# Fitting a nanobody to a cofactor biosynthesis protein

A binder at this site must cover exposed hydrocarbon while accommodating the charged and polar groups beside it. The target is a dinitrogenase iron-molybdenum cofactor biosynthesis protein from Methanobacterium, possibly a single domain of it, and the binder is a 117-residue nanobody. All structures and binding effects described here are computed, not measured.

Target sequence: MIICVPSMESTGLLSKISTHFGKTPYFTILDMENNEIKTLETKKIESRHAGGKKTPAEIIIEINPDVVLCANLGLKAVEMLKEHGIKIYVEASGTVENSLKAYLNNELKLADENTACSEGH

Starting nanobody: QVQLVESGGGLVQAGDSLRLSCAASGRININGAMGWFRQAPGKERERVASISILFKFTDYADSVKGRFTISRDNAKRTLYLQMNTLKPEDTAVYYCAAVDSRGNTYWGQGTQVTVSS

The predicted pose of the binder on its target:
């Protein structure tokens, strides 16, 4: 199972999760089996200011993870990811490790149109 | 108020071994992931090794795999890095990092490791 976590740093499990999905500087990408981490890698997200062609949501679609763990996510991004069969869990907080723990303990919420961030709409 | 203190750095020759230690000062609950990071002059800080008891996960940068071993003594709240077969490319300031129960990350001040050929 491939898990993608928008992250503020490139420090792996110790990275703080991003609280602003659209401006996330990194994705932490984990391969998990039997509740254990097999691999971990970090992808740096290029700024859209001059050269970036893709939003963070579009980059996630190319990664094609099974699951995204994030603090929140706007309705448009939720719809895009769900159309590609990607599950989104929201209300993650703290570090990547804390978010994984919360996910495995069923403490995060599966995103749908009722749980998407309503700010800006 | 929370401080991580690294020790065990120094000047050694290529092929030598060093053991770095990292201890938490004060009474804090460090129960999350811990790791060693390094920064050489003019380069970005890079992950060397990390450990999570929660996920039974240890991870190493490819450049140190098979030579370095991370370990943690939870009773002493101490993190170790055993560095064997040191190379000049391992020359850097080495930093300890730890996560508390709230998900806050703490960094040490760093310890210099210099490997001469």
């Amino acid at each position: 199972m491939i898990i993608c976590v928008p992250s503020m740093e490139s420090t792996g499990l110790l990275s703080k999760i991003s609280t602003h999905f659209g401006k996330t500087p990194y994705f932490t990408i984990l391969d998990m089996e039997n509740n254990e981490i097999k691999t971990l890698e970090t992808k740096k997200i290029e700024s859209r200011h001059a050269g970036g062609k893709k939003t963070p949501a579009e980059i996630i679609i190319e990664i094609n993870p099974d699951v995204v763990l994030c603090a929140n996510l706007g309705l448009k991004a939720v719809e895009m990811l769900k159309e590609h069969g990607i599950k989104i869990y929201v209300e993650a907080s703290g570090t990547v490790e804390n978010s994984l723990k919360a996910y495995l303990n069923n403490e995060l919420k599966l995103a749908d149109e009722n749980t998407a961030c309503s700010e800006g709409h | 108020q929370v401080q991580l203190v690294e020790s065990g750095g120094g000047l050694v020759q290529a092929g030598d071994s060093l053991r770095l230690s990292c201890a938490a000062s004060g009474r804090i609950n460090i129960n999350g992931a811990m790791g060693w990071f390094r920064q050489a002059p003019g380069k970005e800080r890079e992950r060397v090794a990390s450990i999570s008891i929660l996920f039974k996960f240890t991870d190493y940068a490819d450049s140190v795999k098979g030579r370095f071993t991370i370990s943690r003594d939870n009773a002493k709240r101490t993190l170790y890095l055993q560095m064997n077969t040191l190379k000049p490319e391992d020359t850097a300031v080495y930093y300890c990092a730890a996560v508390d129960s709230r998900g806050n990350t703490y960094w040490g001040q760093g310890t210099q490791v210099t490997v001469s050929s």

Residues are numbered sequentially along each chain, without an antibody numbering scheme. Each candidate carries a substitution in the nanobody and is compared with the template, the best design up to that point.

## CDR1 and CDR2

The first candidate, K56R, alters a CDR2 lysine that grazes the target's Glu36. Predicted affinity is essentially unchanged, and the template stays. Arg56 forms a salt bridge with Glu36, but the cost of stripping water from both charges may cancel the attraction.

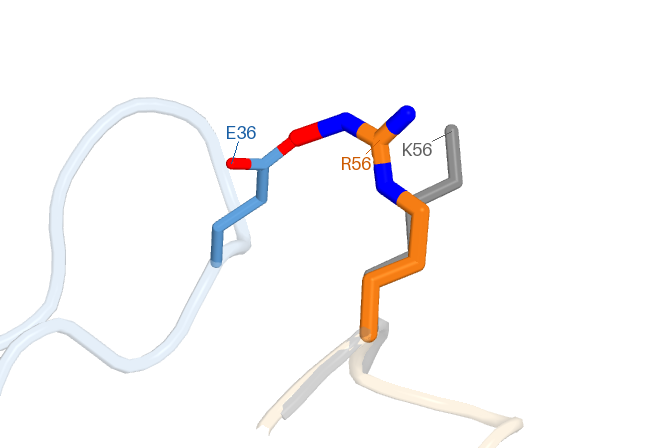
K56R beside Glu36, with the old side chain in gray, the new one in orange and target residues in blue. The close-ups each come from a single predicted structure, whose polar contacts are dashed; the text goes by what most predictions agree on, which may be fewer bonds.

In CDR1, M34Y replaces a methionine that only brushes the target's Leu14. The predicted effect is neutral. Tyr34 remains just as peripheral, and shifts elsewhere may offset one another: the binder's Phe55 gains a backbone hydrogen bond to the target's Ile37, while its Ala33 loses one to the target's Glu97.

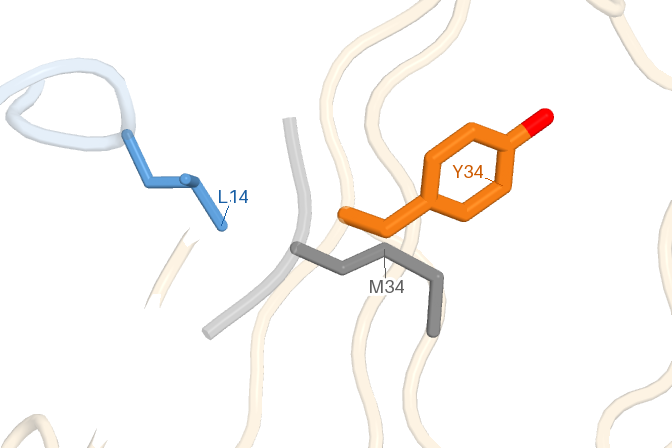
M34Y near the target's Leu14.

G32S adds a side chain to a CDR1 glycine lying at the fringe of the target's Glu97. The candidate is level with the template by the score. Ser32 makes no closer contact, so its hydroxyl appears to add little.

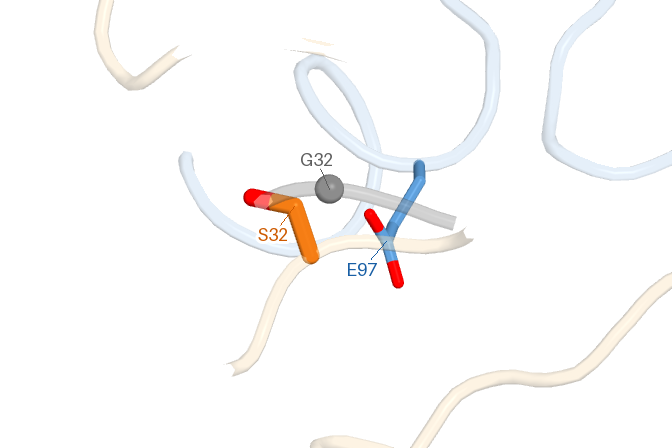
G32S near the target's Glu97.

The neighboring Ala33 packs against the target's Leu14 and hydrogen-bonds through its backbone to Glu97; A33K puts a long, charged chain there. The predicted loss is large, and no reliable binding pose emerges. Although the nearby glutamate offers an opposite charge, there is probably too little room for lysine.

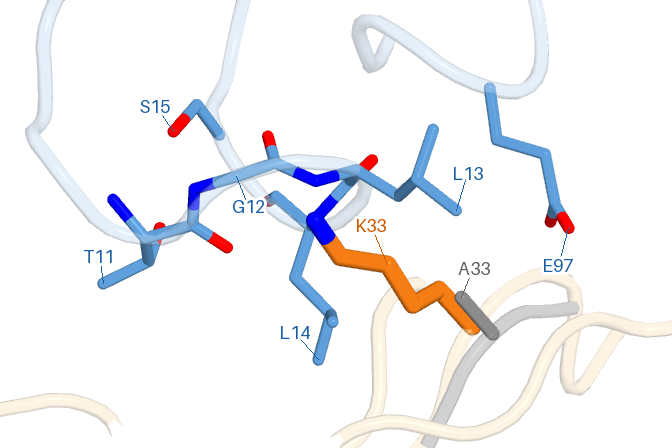
A33K overlaid on the template's pose, with target residues including Leu13, Leu14 and Glu97.

F57S removes a CDR2 ring that rests on the target's Ile37 and Leu40. Predicted affinity holds about steady. Ser57 keeps only a glancing contact with Ile37, which suggests that the ring contributes less than its packing implies.

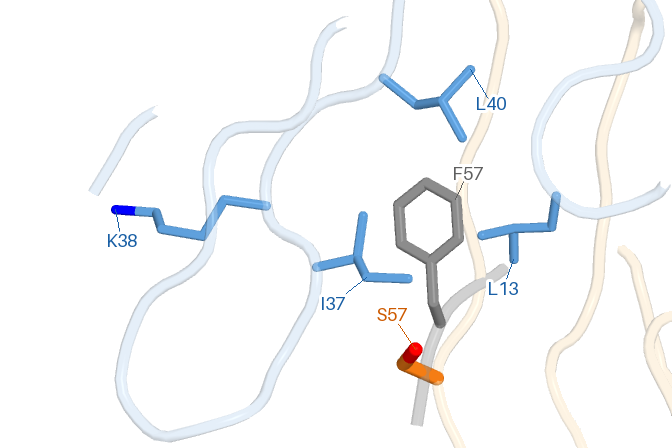
F57S beside the target's Ile37 and Leu40.

Also in CDR2, Ser52 hydrogen-bonds to the target's Glu97, and S52Y moves its hydroxyl to the end of an aromatic ring. This is predicted to impair binding severely. The complex cannot be modelled with confidence, plausibly because the ring crowds the interface and holds the hydroxyl too far out.

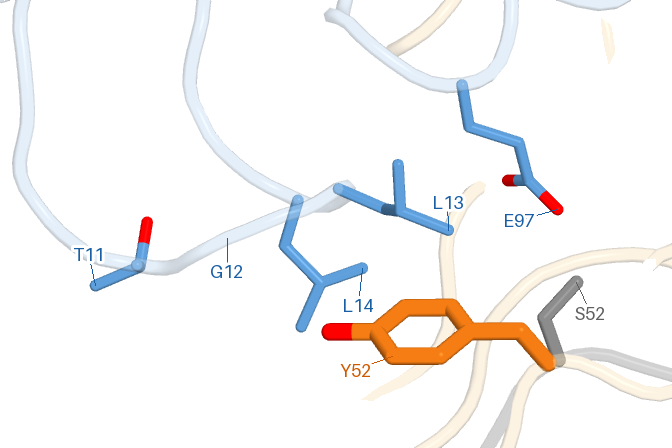
S52Y with the target's Leu13, Leu14 and Glu97.

S52R trades the same serine, and its bond to Glu97, for a positive side chain. The candidate is far inferior by the score and has no dependable pose. Together with tyrosine, arginine suggests that this position needs a short side chain, whatever hydrogen bonds a longer one might offer.

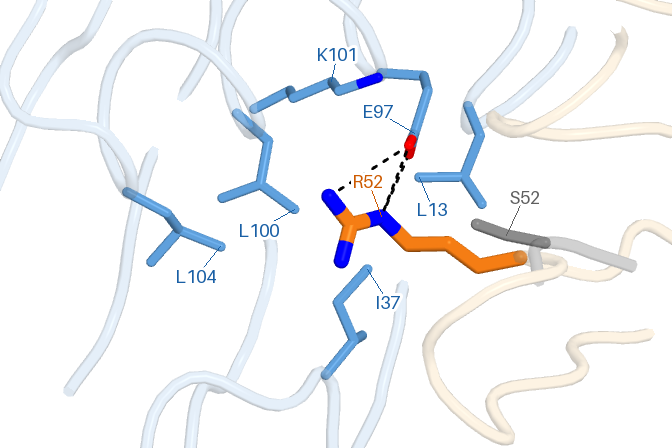
S52R with target residues including Ile37, Glu97 and Leu100.

## CDR3 and the surrounding contacts

In CDR3, Gly103 lightly touches the target's Gly94, Thr95 and Asn98, and G103V gives it a branched hydrocarbon side chain. Predicted affinity rises, and this candidate becomes the template. Val103 packs against these same residues and makes a backbone hydrogen bond with the target's Lys16. It probably fills space that glycine leaves empty, and may also stiffen the loop.

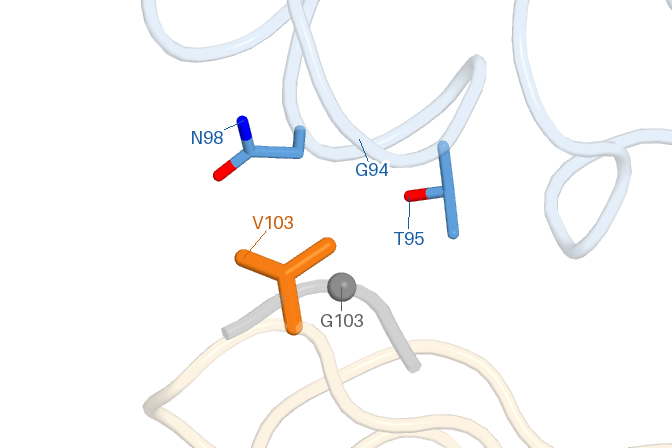
G103V against the target's Gly94, Thr95 and Asn98.

F57D introduces a carboxylate where the binder's Phe57 now covers the target's Ile37, Thr39 and Leu40. The predicted effect is strongly negative, with no trustworthy pose. Since serine was tolerated, loss of the ring is an unlikely explanation. More probably, a negative charge is costly beside these hydrophobic residues and the target's Glu36.

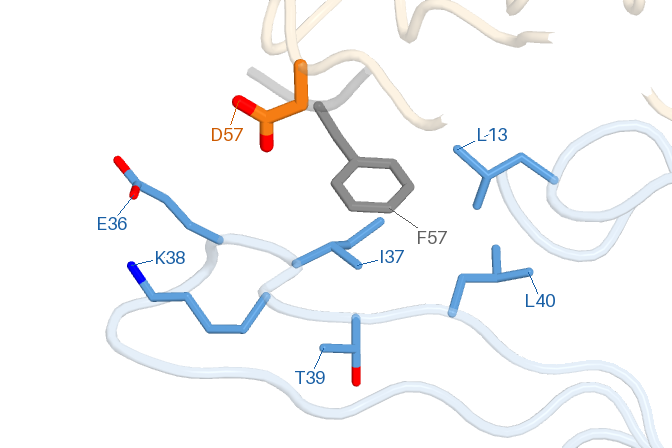
F57D overlaid on the template's pose, with target residues including Glu36, Ile37, Thr39 and Leu40.

Val99 in CDR3 packs on the target's Leu14 and Thr95, and V99T exchanges one of its methyl groups for a hydroxyl. There is no clear predicted gain or loss. Thr99 gives up Thr95 but retains Leu14, perhaps because it preserves valine's branched shape.

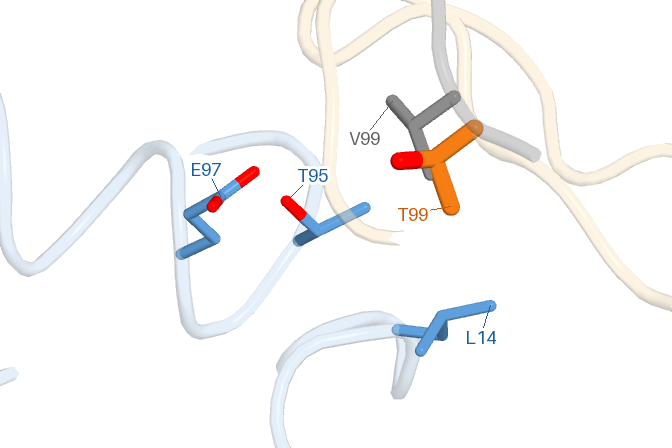
V99T with the target's Leu14, Thr95 and Glu97.

A33F enlarges the binder's Ala33, which in this template sits against the target's Leu13 and Leu14 and keeps its backbone bond to Glu97. Predicted affinity falls sharply, and the pose becomes uncertain. A hydrophobic ring fares as poorly as lysine, pointing to size as the shared difficulty.

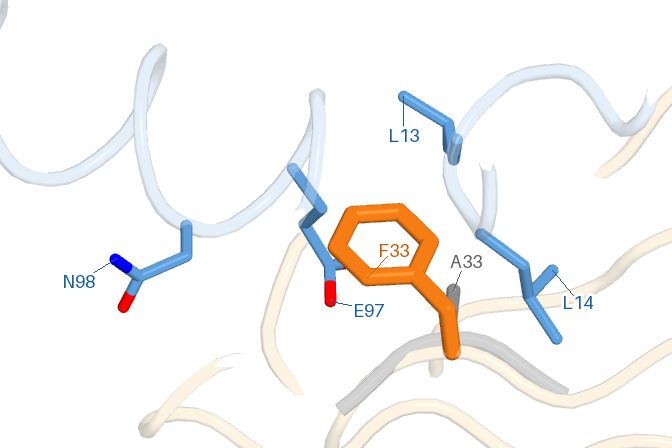
A33F overlaid on the template's pose, with the target's Leu13, Leu14, Glu97 and Asn98.

At the base of CDR3, A97Q lengthens an alanine that scarcely reaches the target's Leu14. The result is a predicted loss. Gln97 comes no closer, and although the binder's Arg47 gains contact with the target's Thr11, its Ala33 leaves Leu13, Val99 leaves Leu14 and Val103 loses the bond to Lys16. The larger side chain may disturb how the loops sit.

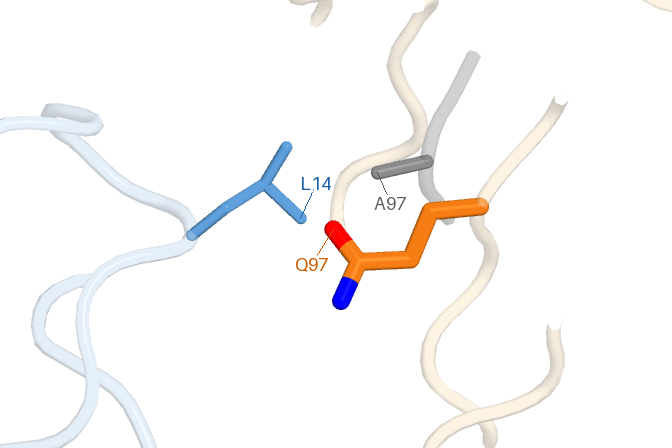
A97Q near the target's Leu14.

F57Y adds a hydroxyl to the ring lying over the target's Ile37, Thr39 and Leu40. The score does not separate candidate from template. Tyr57 packs on Ile37 and Leu40 and hydrogen-bonds to the Leu40 backbone, but loses Thr39. This position seems to accept uncharged side chains of quite different sizes.

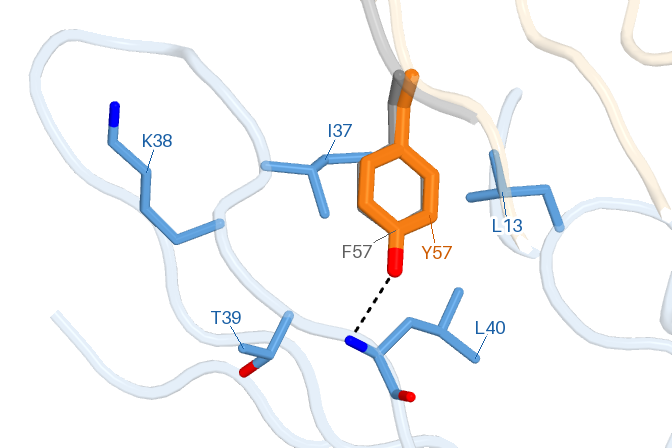
F57Y beside the target's Ile37, Thr39 and Leu40.

A98S makes another CDR3 alanine polar; it too has only slight contact with the target's Leu14. The predicted effect is negative. Ser98 remains marginal, while the binder's Arg47, Phe55 and Lys56 actually gain contacts, so the interface pattern does not explain the loss.

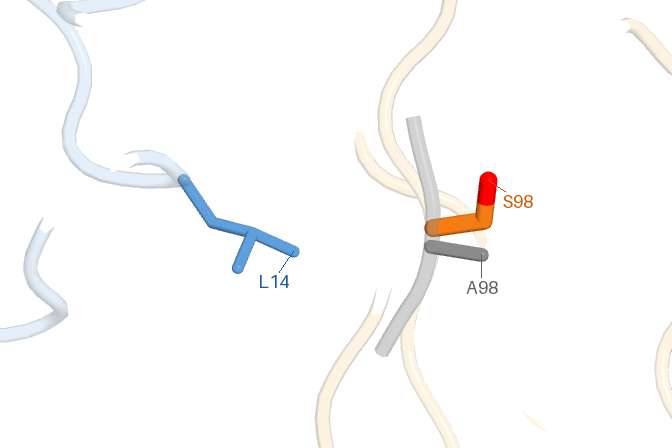
A98S near the target's Leu14.

## The helix face and the adjoining loops

The binder's Phe55 nestles between the target's Ile37 and the helix bearing Glu97, Leu100, Lys101 and Leu104. F55Y adds a hydroxyl to its ring. The substitution is predicted to impair binding. Tyr55 keeps most of the packing but exchanges that on Lys101 for a hydrogen bond to its backbone, which may not repay the cost of burying a polar group.

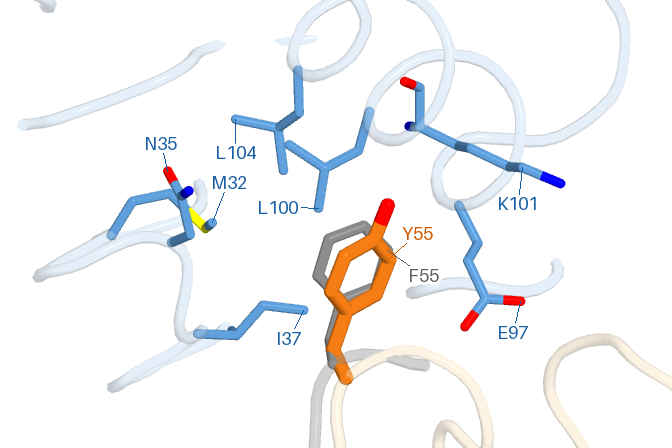
F55Y among target residues including Ile37, Glu97, Leu100, Lys101 and Leu104.

S50G removes the side chain of a CDR2 serine that skims the target's Leu14. This candidate is superior by the score and becomes the template. Gly50 has no persistent target contact; the binder's Arg47 now packs on the target's Thr11, and Val103 loses Thr95. The Arg47 contact also appears in inferior candidates, so it cannot by itself explain the gain. Removing a hydroxyl near Leu14 may let the surfaces settle together.

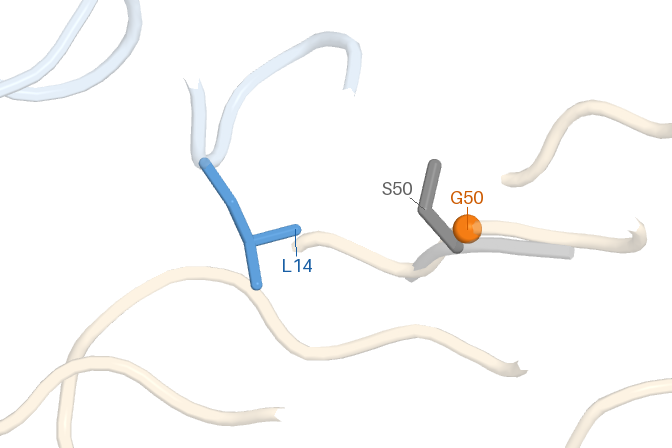
S50G near the target's Leu14.

V103G restores glycine in CDR3, where valine now packs only on the target's Gly94. Predicted affinity falls, so valine is retained. Gly103 merely grazes Gly94, Thr95 and Asn98, and the binder's Val99 loses Thr95, while its Phe37 and Phe55 gain contacts. Valine thus appears useful with either serine or glycine at position 50, perhaps partly by supporting the loop.

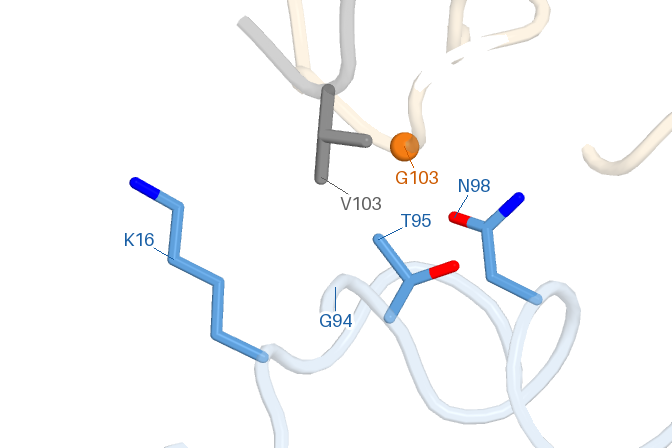
V103G with the target's Lys16, Gly94, Thr95 and Asn98.

## The assembled interface

The best design is S50G/G103V. It is far superior to the starting nanobody by the score, and its interface is predicted with moderate confidence.

Final nanobody: QVQLVESGGGLVQAGDSLRLSCAASGRININGAMGWFRQAPGKERERVAGISILFKFTDYADSVKGRFTISRDNAKRTLYLQMNTLKPEDTAVYYCAAVDSRVNTYWGQGTQVTVSS

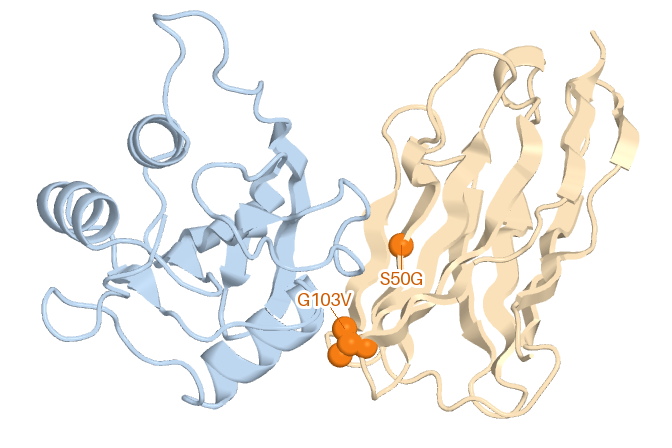
The final complex, with the target in pale blue, the binder in pale orange and the side chains that differ from the start as orange spheres.

## What the target asks of a binder

The predictions favor small residues facing the target's Leu13, Leu14 and Glu97: alanine at binder position 33, a hydrogen-bonding serine at 52 and glycine at 50. They favor phenylalanine over tyrosine at 55, between the target's Ile37 and its helix, and valine over glycine at 103, against Gly94. Position 99 accepts either valine or threonine over Leu14. The binder's Leu54 on the helix and its Phe37, Arg47 and Trp107 around the target's Thr11 complete the modelled interface, though their requirements are untested.

Position 57 tolerates phenylalanine, tyrosine or serine. The predictions disfavor aspartate there, bulk at 33 or 52, and the polar replacements tried for the alanines at 97 and 98. A new salt bridge or side-chain hydrogen bond brings no predicted gain in these candidates, and close fit appears to be the better guide.